# Antibody variants against a DUF4258 domain-containing protein

The target is a DUF4258 domain-containing protein: MCRTLVAGVEWTRSADKHGVPREDALYAMMHADVSSEIDGEPGEQTIVYVGHPHGQTERYLEVIAAHRPPRTIVIFHVMPLTGQFRYLLHEGEAQ

The starting Fv, with heavy (HC) and light (LC) chains each numbered sequentially: VH: QVQLVQSGAEVKKPGASVKVSCKAFGYTFTFRTIHWVRQAPGQGLEWVGWINPGNGKTNYAQKFQGRVTMTRDTSISTAYMELSRLRSDDTAVYYCARGESVPLNYRIWGQGTMVTVSS VL: DIQMTQSPSSVSASVGDRVTIACRASESVLELLNWYQQRPGKAPQLLIYAADELQSGVPSRFSGSGSGTDFTLTINSLQPEDFATYYCQQAFKYPRTFGGGTKLEIK

Predicted starting complex, target first:
């Protein structure tokens, strides 16, 4: 399916624990409706993404990834959108 | 083997400064932050701040802003924490710990450095 | 700052008992919650990260659960080496903050 998108992307065990297929998480990250940075390891950029698992749904996922220079992305949190990140959708609308 | 080794115990008078060292072994020193966490006798753990050894950038807890300085010497893979204008309530064990990225935690700790501030 | 509240502050238990320690955050920390064990005179040691992931070498009698604001560390069938102090710690925001600790003592 989306095998060509796995290059440079790593996954922790915690990214899989909520049963979201990796293809859905990748789609949500790559096509995120909104994103925001959180307080991760300095020298990396840790970003929460809110996006759909595919183009045929109104459901949202939240995906958190650490962007490690030069090209590595480590996805370590994936689950259905919770209330705590729902505000990001409102910030995008308020532009 | 990944390891952090700290300098020895210090006894200081109020108003003095102390500088604690933390030497890293077994990994590339500039690739992970060094965090400092202290523990007063019989008390819990308190985050002091971090230093990014790659660029020297720091972040300090507000409580220590203006009194703490974190530095490093990359040529000897060593981080330093200096605390000035010491008070008796700065008496604590000071730990260095390596910041882990994914997920965020402290897997590797130094052995701790006891700093005693007494008159 | 995110306040972390642990309960109980101490517990007396016997070898073989099951112990549950609670940790509550003042605001959501997602699953970015770690548990440490500290034996007297020693540095803290990571037990559990990401709320429920056991660190390598940690016995399976330890388990973590929770997300958001409410978290639990459970120790099944206590062993003599488990008598120590336990801390939760949030990794969502700086400053990183720890719970006040739970001292587990032999009865």
């Amino acid at each position: 399916m989306c095998r060509t998108l796995v290059a440079g992307v790593e996954w922790t065990r915690s990214a899989d624990k909520h049963g979201v297929p990796r293809e859905d998480a990748l789609y949500a990250m790559m096509h995120a409706d909104v994103s925001s940075e959180i307080d991760g390891e300095p020298g990396e950029q840790t970003i929460v993404y809110v996006g759909h698992p595919h183009g045929q749904t109104e459901r949202y996922l939240e995906v958190i990834a650490a962007h490690r220079p030069p090209r590595t992305i480590v996805i370590f949190h994936v689950m259905p959108l919770t209330g705590q990140f729902r505000y990001l959708l409102h910030e995008g609308e308020a532009q | 083997q990944v390891q952090l080794v700290q300098s020895g115990a210090e006894v200081k008078k109020p108003g003095a400064s102390v500088k604690v060292s933390c030497k890293a072994f077994g990994y590339t020193f500039t690739f992970r932050t060094i965090h400092w966490v202290r523990q007063a006798p019989g008390q819990g753990l308190e985050w002091v701040g971090w230093i990014n050894p790659g660029n020297g950038k720091t972040n300090y807890a507000q409580k220590f802003q203006g009194r703490v300085t974190m530095t490093r010497d990359t040529s000897i893979s060593t981080a330093y924490m200096e605390l000035s204008r010491l008070r008796s309530d700065d008496t604590a064990v000071y730990y260095c710990a390596r910041g882990e990225s994914v997920p965020l935690n402290y897997r590797i700790w130094g052995q701790g450095t006891m700093v005693t501030v007494s008159s | 700052d995110i306040q972390m509240t642990q309960s109980p502050s101490s517990v007396s238990a016997s070898v073989g008992d099951r112990v549950t320690i609670a940790c509550r955050a003042s605001e959501s920390v997602l699953e970015l919650l770690n548990w440490y064990q500290q034996r007297p005179g020693k540095a803290p040691q990571l037990l559990i990260y990401a709320a429920d992931e056991l660190q390598s070498g940690v016995p399976s009698r330890f388990s973590g659960s929770g997300s958001g604001t409410d978290f639990t560390l459970t120790i099944n069938s206590l062993q003599p080496e488990d008598f120590a102090t336990y801390y939760c710690q949030q990794a969502f925001k700086y400053p990183r903050t720890f719970g006040g600790g739970t001292k587990l003592e032999i009865k």

All structures and binding effects here come from computation, not experiment.

1. HC S101 rests against target E41 and hydrogen-bonds to target E44 and R68 (residues without HC or LC are always the target's). Is HC S101N worth making? Probably not: binding is predicted to fall sharply. The mutant cannot be placed reliably on the target, so its contacts are unknown. Perhaps asparagine cannot match the geometry of serine's short hydroxyl.

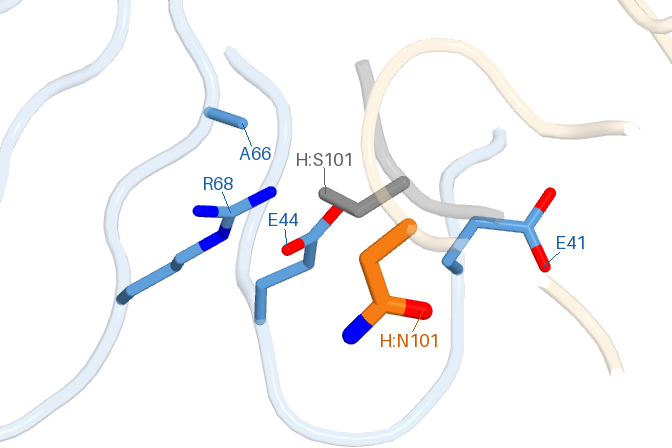
HC S101N near target E41, E44 and R68, with the old side chain gray, the new one orange and the target blue. Here and below, any dashes link polar atoms that lie close in one sampled model; the text goes by what most predictions agree on, which may be fewer bonds.

2. HC F31 has no steady contact, and HC L104 lies against G40. Would one expect HC F31D+L104Y to bind less well than the parent? No, better binding is expected, and this becomes the new parent. The aspartate stays unengaged, while the tyrosine covers G40 and E41 and hydrogen-bonds to E44, T46 and the E41 backbone. Those bonds may explain the gain, though the changes come together and the antibody shifts, breaking HC R32's salt bridge with E44.

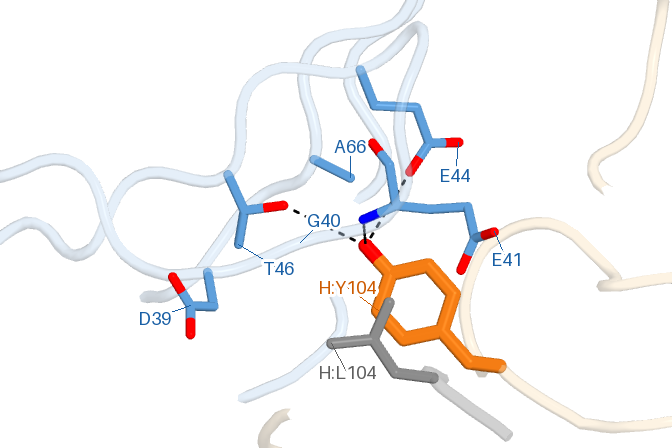
HC L104Y with target G40, E41, E44 and T46.

3. HC N52 touches P42, and HC V102 meets A66, V74 and F76 on the target's strands. Suppose we swap in HC N52Y+V102P: is that an upgrade? Yes, a predicted upgrade, and both changes carry forward. Tyrosine spans P42 and G43, while proline holds F76. Broader loop coverage or a stiffer CDR-H3 could be responsible.

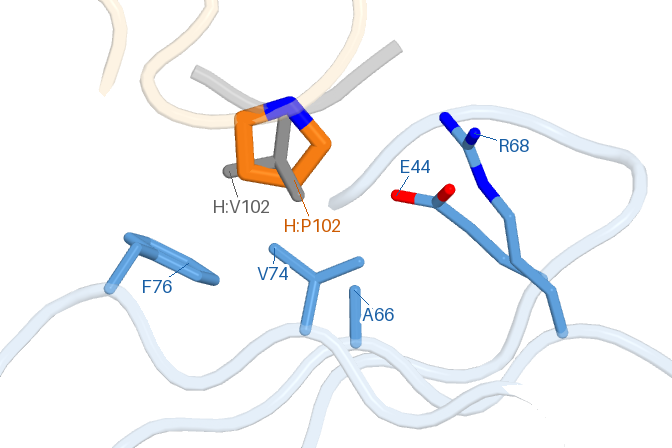
HC V102P beside target A66, V74 and F76.

4. HC R32 sits near the similarly charged R68, while HC Y104 touches G40 and E41 and bonds to E44 and T46. Does HC R32W+Y104K make the binder less sticky? Yes, far less, by prediction. No dependable complex emerges, so contacts cannot say which change is to blame.

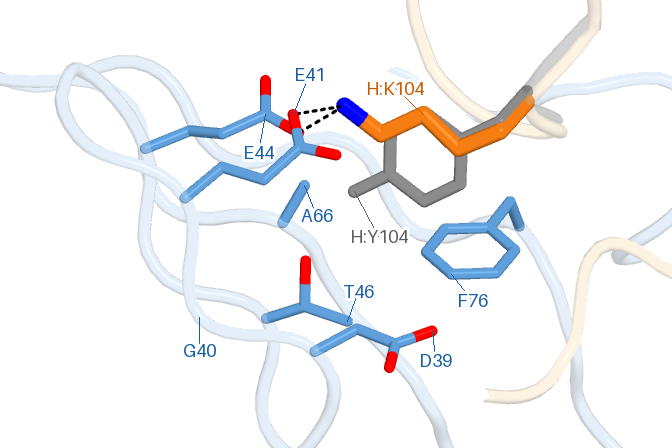
HC Y104K near target E41, E44 and T46.

5. HC Y104 still bonds to E44 and T46, and LC R96 only grazes E41. Is HC Y104I + LC R96K worthwhile? Probably not, as binding is predicted to drop. Neither new residue keeps a steady contact. Isoleucine has no hydroxyl to offer this acidic loop, which may account for the loss.

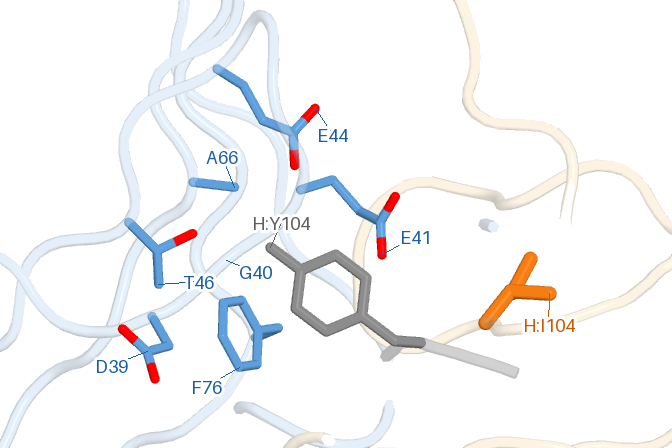
HC Y104I with target G40, E41, E44 and T46.

6. LC E53 touches R13 and bonds to the S14 backbone, while LC Y94 bonds to D39, G40 and E41. Should we anticipate weaker binding from LC E53K+Y94F? Yes, weaker binding is anticipated. Lysine stays against R13, where like charges probably repel. Phenylalanine keeps its backbone bond to D39 and touches G40, but the bonds to G40 and E41 disappear.

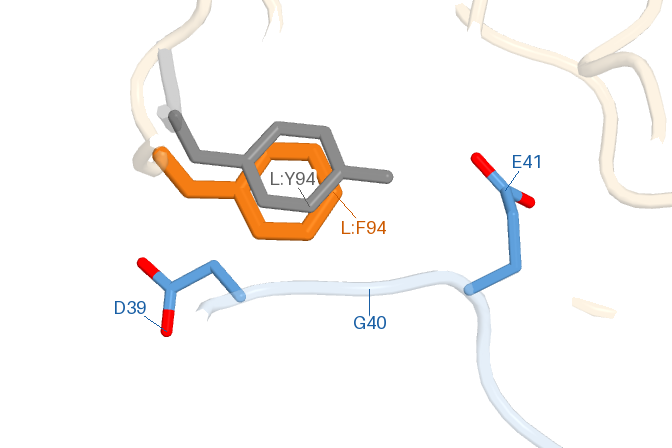
LC Y94F against target D39, G40 and E41.

7. HC Y104 reaches across G40 and E41 to E44 and T46, and LC L30 touches H77, Q84 and F85. Would HC Y104T + LC L30I be an upgrade? Yes, modelled binding improves, making this the parent. Threonine hydrogen-bonds to E41, and isoleucine keeps Q84 and F85. HC S101 gains contacts with E41, E44 and R68, suggesting that a smaller hydroxyl-bearing neighbour lets it settle in.

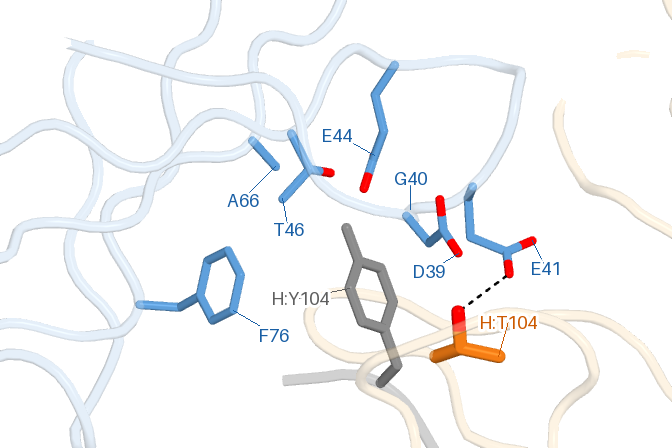
HC Y104T beside target G40, E41 and E44.

8. HC T104 bonds to E41, while LC E31 forms a salt bridge with K17 and hydrogen bonds with H18 and H77. Is HC T104Y + LC E31L less sticky than the parent? Yes, it is computed to be much less so. Tyrosine regains its earlier contacts as HC S101 loses some, and leucine merely touches S14. Since an earlier parent tolerates this tyrosine, the missing glutamate is the likelier main cause.

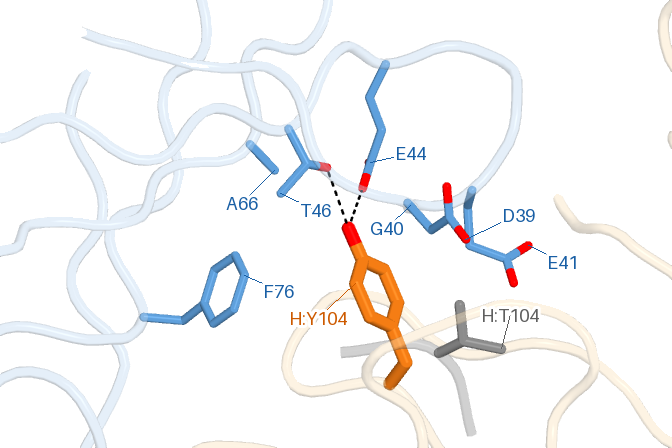
HC T104Y among target G40, E41, E44 and T46.

9. LC S28 hydrogen-bonds to Q84, and LC F92 leans on Q84 and F85. Is LC S28D+F92S a good trade? Probably not: a loss of binding is predicted. Aspartate preserves the Q84 bond, but serine only brushes D39, so the lost aromatic packing seems the more plausible cost.

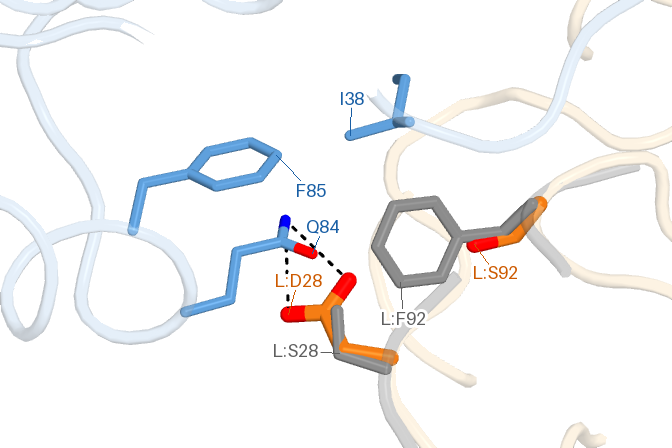
LC S28D+F92S with target I38, Q84 and F85.

10. HC E100 makes only glancing contact with E41. Would one expect HC E100K to bind less well? Yes, much weaker binding is expected. Lysine forms no salt bridge with E41, and the bonds from HC S101 to R68 and LC Y94 to E41 vanish. Its own contacts don't explain so large a drop, though the glutamate may help shape CDR-H3.

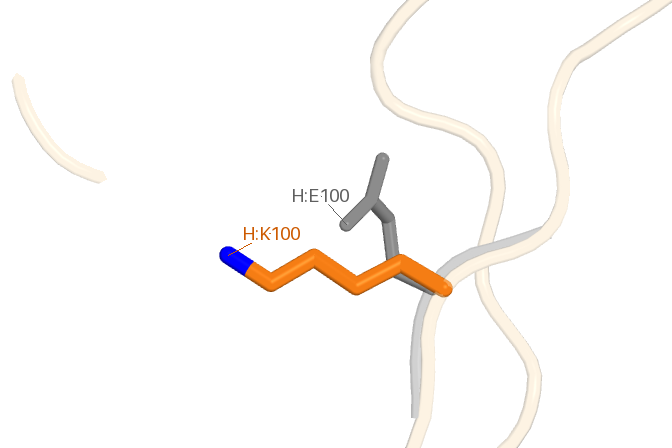
HC E100K, with no target residue close enough to draw.

11. HC P102 nestles against A66, V74 and F76, and LC E31 links K17, H18 and H77. Suppose we try HC P102W + LC E31D: is that a step up? No, it is a large predicted step down. Tryptophan touches T12, V74 and F76 and bonds to E44, but HC S101 loses its bonds to R68. Aspartate keeps K17 and H77 but misses H18. Excess bulk and shorter reach may both matter.

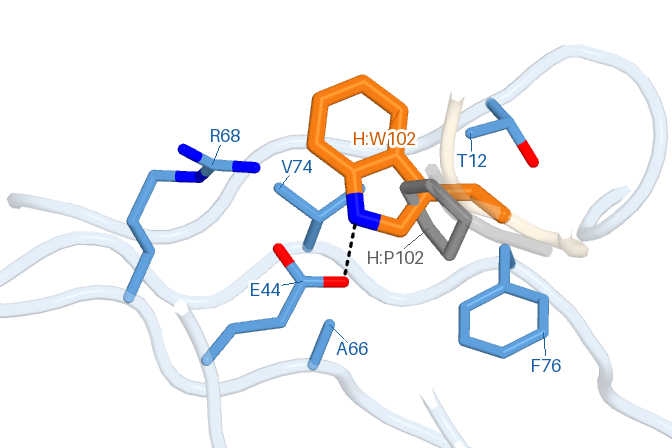
HC P102W near target T12, E44, V74 and F76.

12. HC G99 skims E41, and LC E31 holds K17, H18 and H77. Does HC G99N + LC E31Q loosen the grip? Yes, the modelled grip is far weaker. Asparagine bonds to E41, but HC H35 and HC T104 stop doing so. Glutamine just rests on H77, suggesting that glutamate's shape is insufficient without its charge.

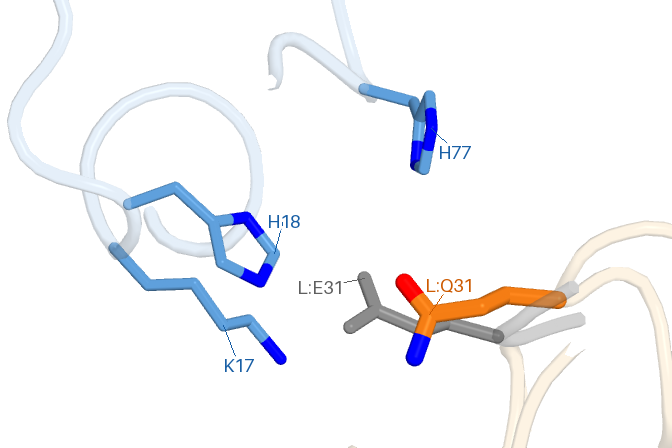
LC E31Q with target K17, H18 and H77.

13. LC E31 has those same polar partners, while LC F92 covers Q84 and F85. Is LC E31L+F92L worth it? Probably not: predicted binding falls steeply. LC L31 touches only H77, and LC L92 meets I38 instead of the ring's partners. Losing the charged network probably hurts, though the ring's share cannot be separated.

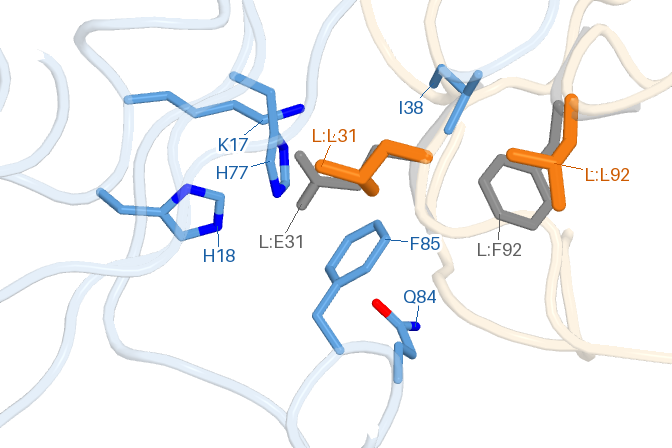
LC E31L+F92L among target K17, H18, I38, H77, Q84 and F85.

14. HC P102 sits on A66, V74 and F76, and LC A50 scarcely reaches S14 and K17. Should we anticipate poorer binding from HC P102L + LC A50S? Yes, far poorer binding is anticipated. Serine gains a backbone bond to K17, but leucine lacks the A66 contact and HC S101 loses its backbone bond to R68. As with tryptophan, a larger, less constrained residue may unsettle CDR-H3.

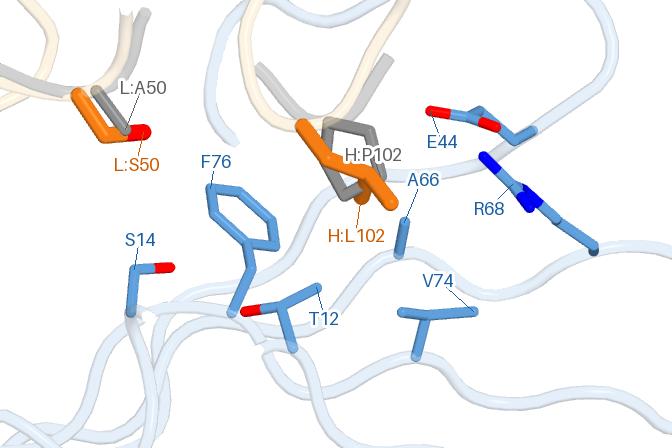
HC P102L + LC A50S near target S14, K17, A66, V74 and F76.

15. HC T33 hydrogen-bonds to E41 and touches P42. Would swapping in HC T33A be an upgrade? Yes, a computed upgrade, and it becomes the parent. Alanine keeps P42 and gives up the bond, while LC Y94 loses its own E41 bond and settles against G40. These contacts don't readily explain the gain.

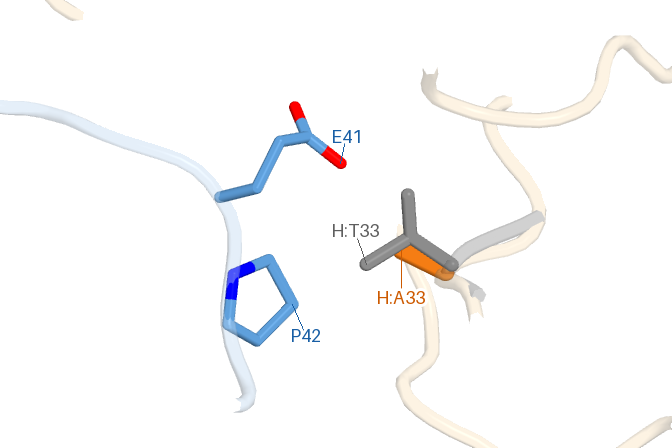
HC T33A beside target E41 and P42.

16. LC I30 lies against F85, and LC A91 just brushes D39. Does LC I30F+A91V make the binder less sticky? Yes, it is predicted to be far less sticky. Phenylalanine touches Q84 and F85, and valine still hardly reaches D39. Crowding by the larger side chains is possible, but the contacts show no clear cause.

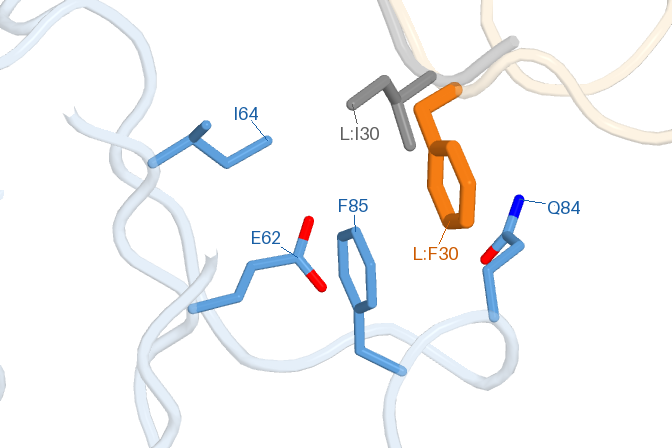
LC I30F with target E62, I64, Q84 and F85.

17. HC S101 touches E41 and bonds to E44 and R68. Is HC S101Y worth making? Probably not, since binding is predicted to decline. Tyrosine lies against the same residues without hydrogen-bonding to them, presumably because its hydroxyl sits too far from the backbone.

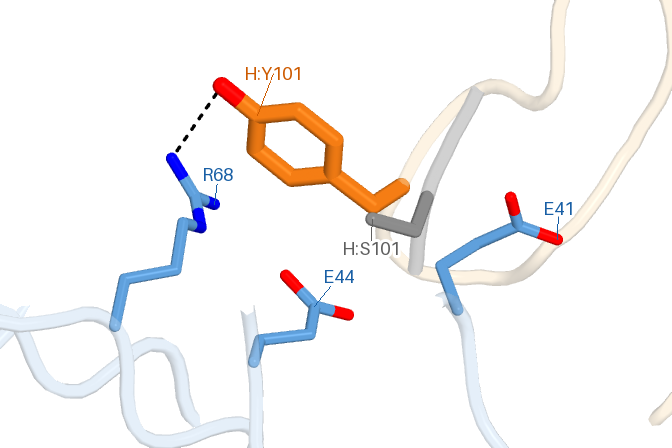
HC S101Y against target E41, E44 and R68.

The best design is mutant 15, predicted to bind far better than the start. It carries HC F31D+T33A+N52Y+V102P+L104T + LC L30I.

Its sequence: VH: QVQLVQSGAEVKKPGASVKVSCKAFGYTFTDRAIHWVRQAPGQGLEWVGWIYPGNGKTNYAQKFQGRVTMTRDTSISTAYMELSRLRSDDTAVYYCARGESPPTNYRIWGQGTMVTVSS VL: DIQMTQSPSSVSASVGDRVTIACRASESVIELLNWYQQRPGKAPQLLIYAADELQSGVPSRFSGSGSGTDFTLTINSLQPEDFATYYCQQAFKYPRTFGGGTKLEIK

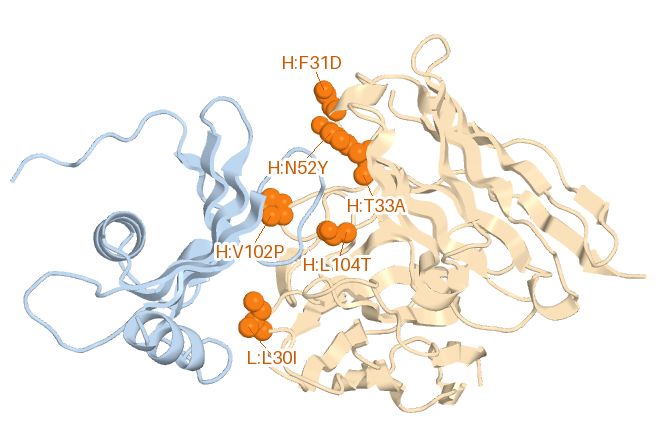
The final complex, with the target pale blue, the binder pale orange and side chains that differ from the start as orange spheres.

Along the target's acidic D39–E44 loop, the predictions favor well-placed hydrogen bonds: serine at HC 101 for E44 and nearby R68, threonine at HC 104 and histidine at HC 35 for E41, and tyrosine at LC 94 for D39 and G40. Aromatic HC W50 and HC Y52 cover P42 alongside a small HC A33.

On the nonpolar surfaces, they favor compact proline at HC 102 against A66, V74 and F76, with LC L32 also on F76 and LC I30 and LC F92 on F85. Near the basic helix, they favor acids: LC D52, LC E53 and especially a full-length glutamate at LC 31, joining K17, H18 and H77.

The predictions argue against replacing HC S101 or reversing the charge at HC 100. Paired changes also caution against shortening or neutralizing LC E31, adding bulk at HC 102 or LC 30, removing the ring at LC 92, and leaving HC 104 without a hydroxyl.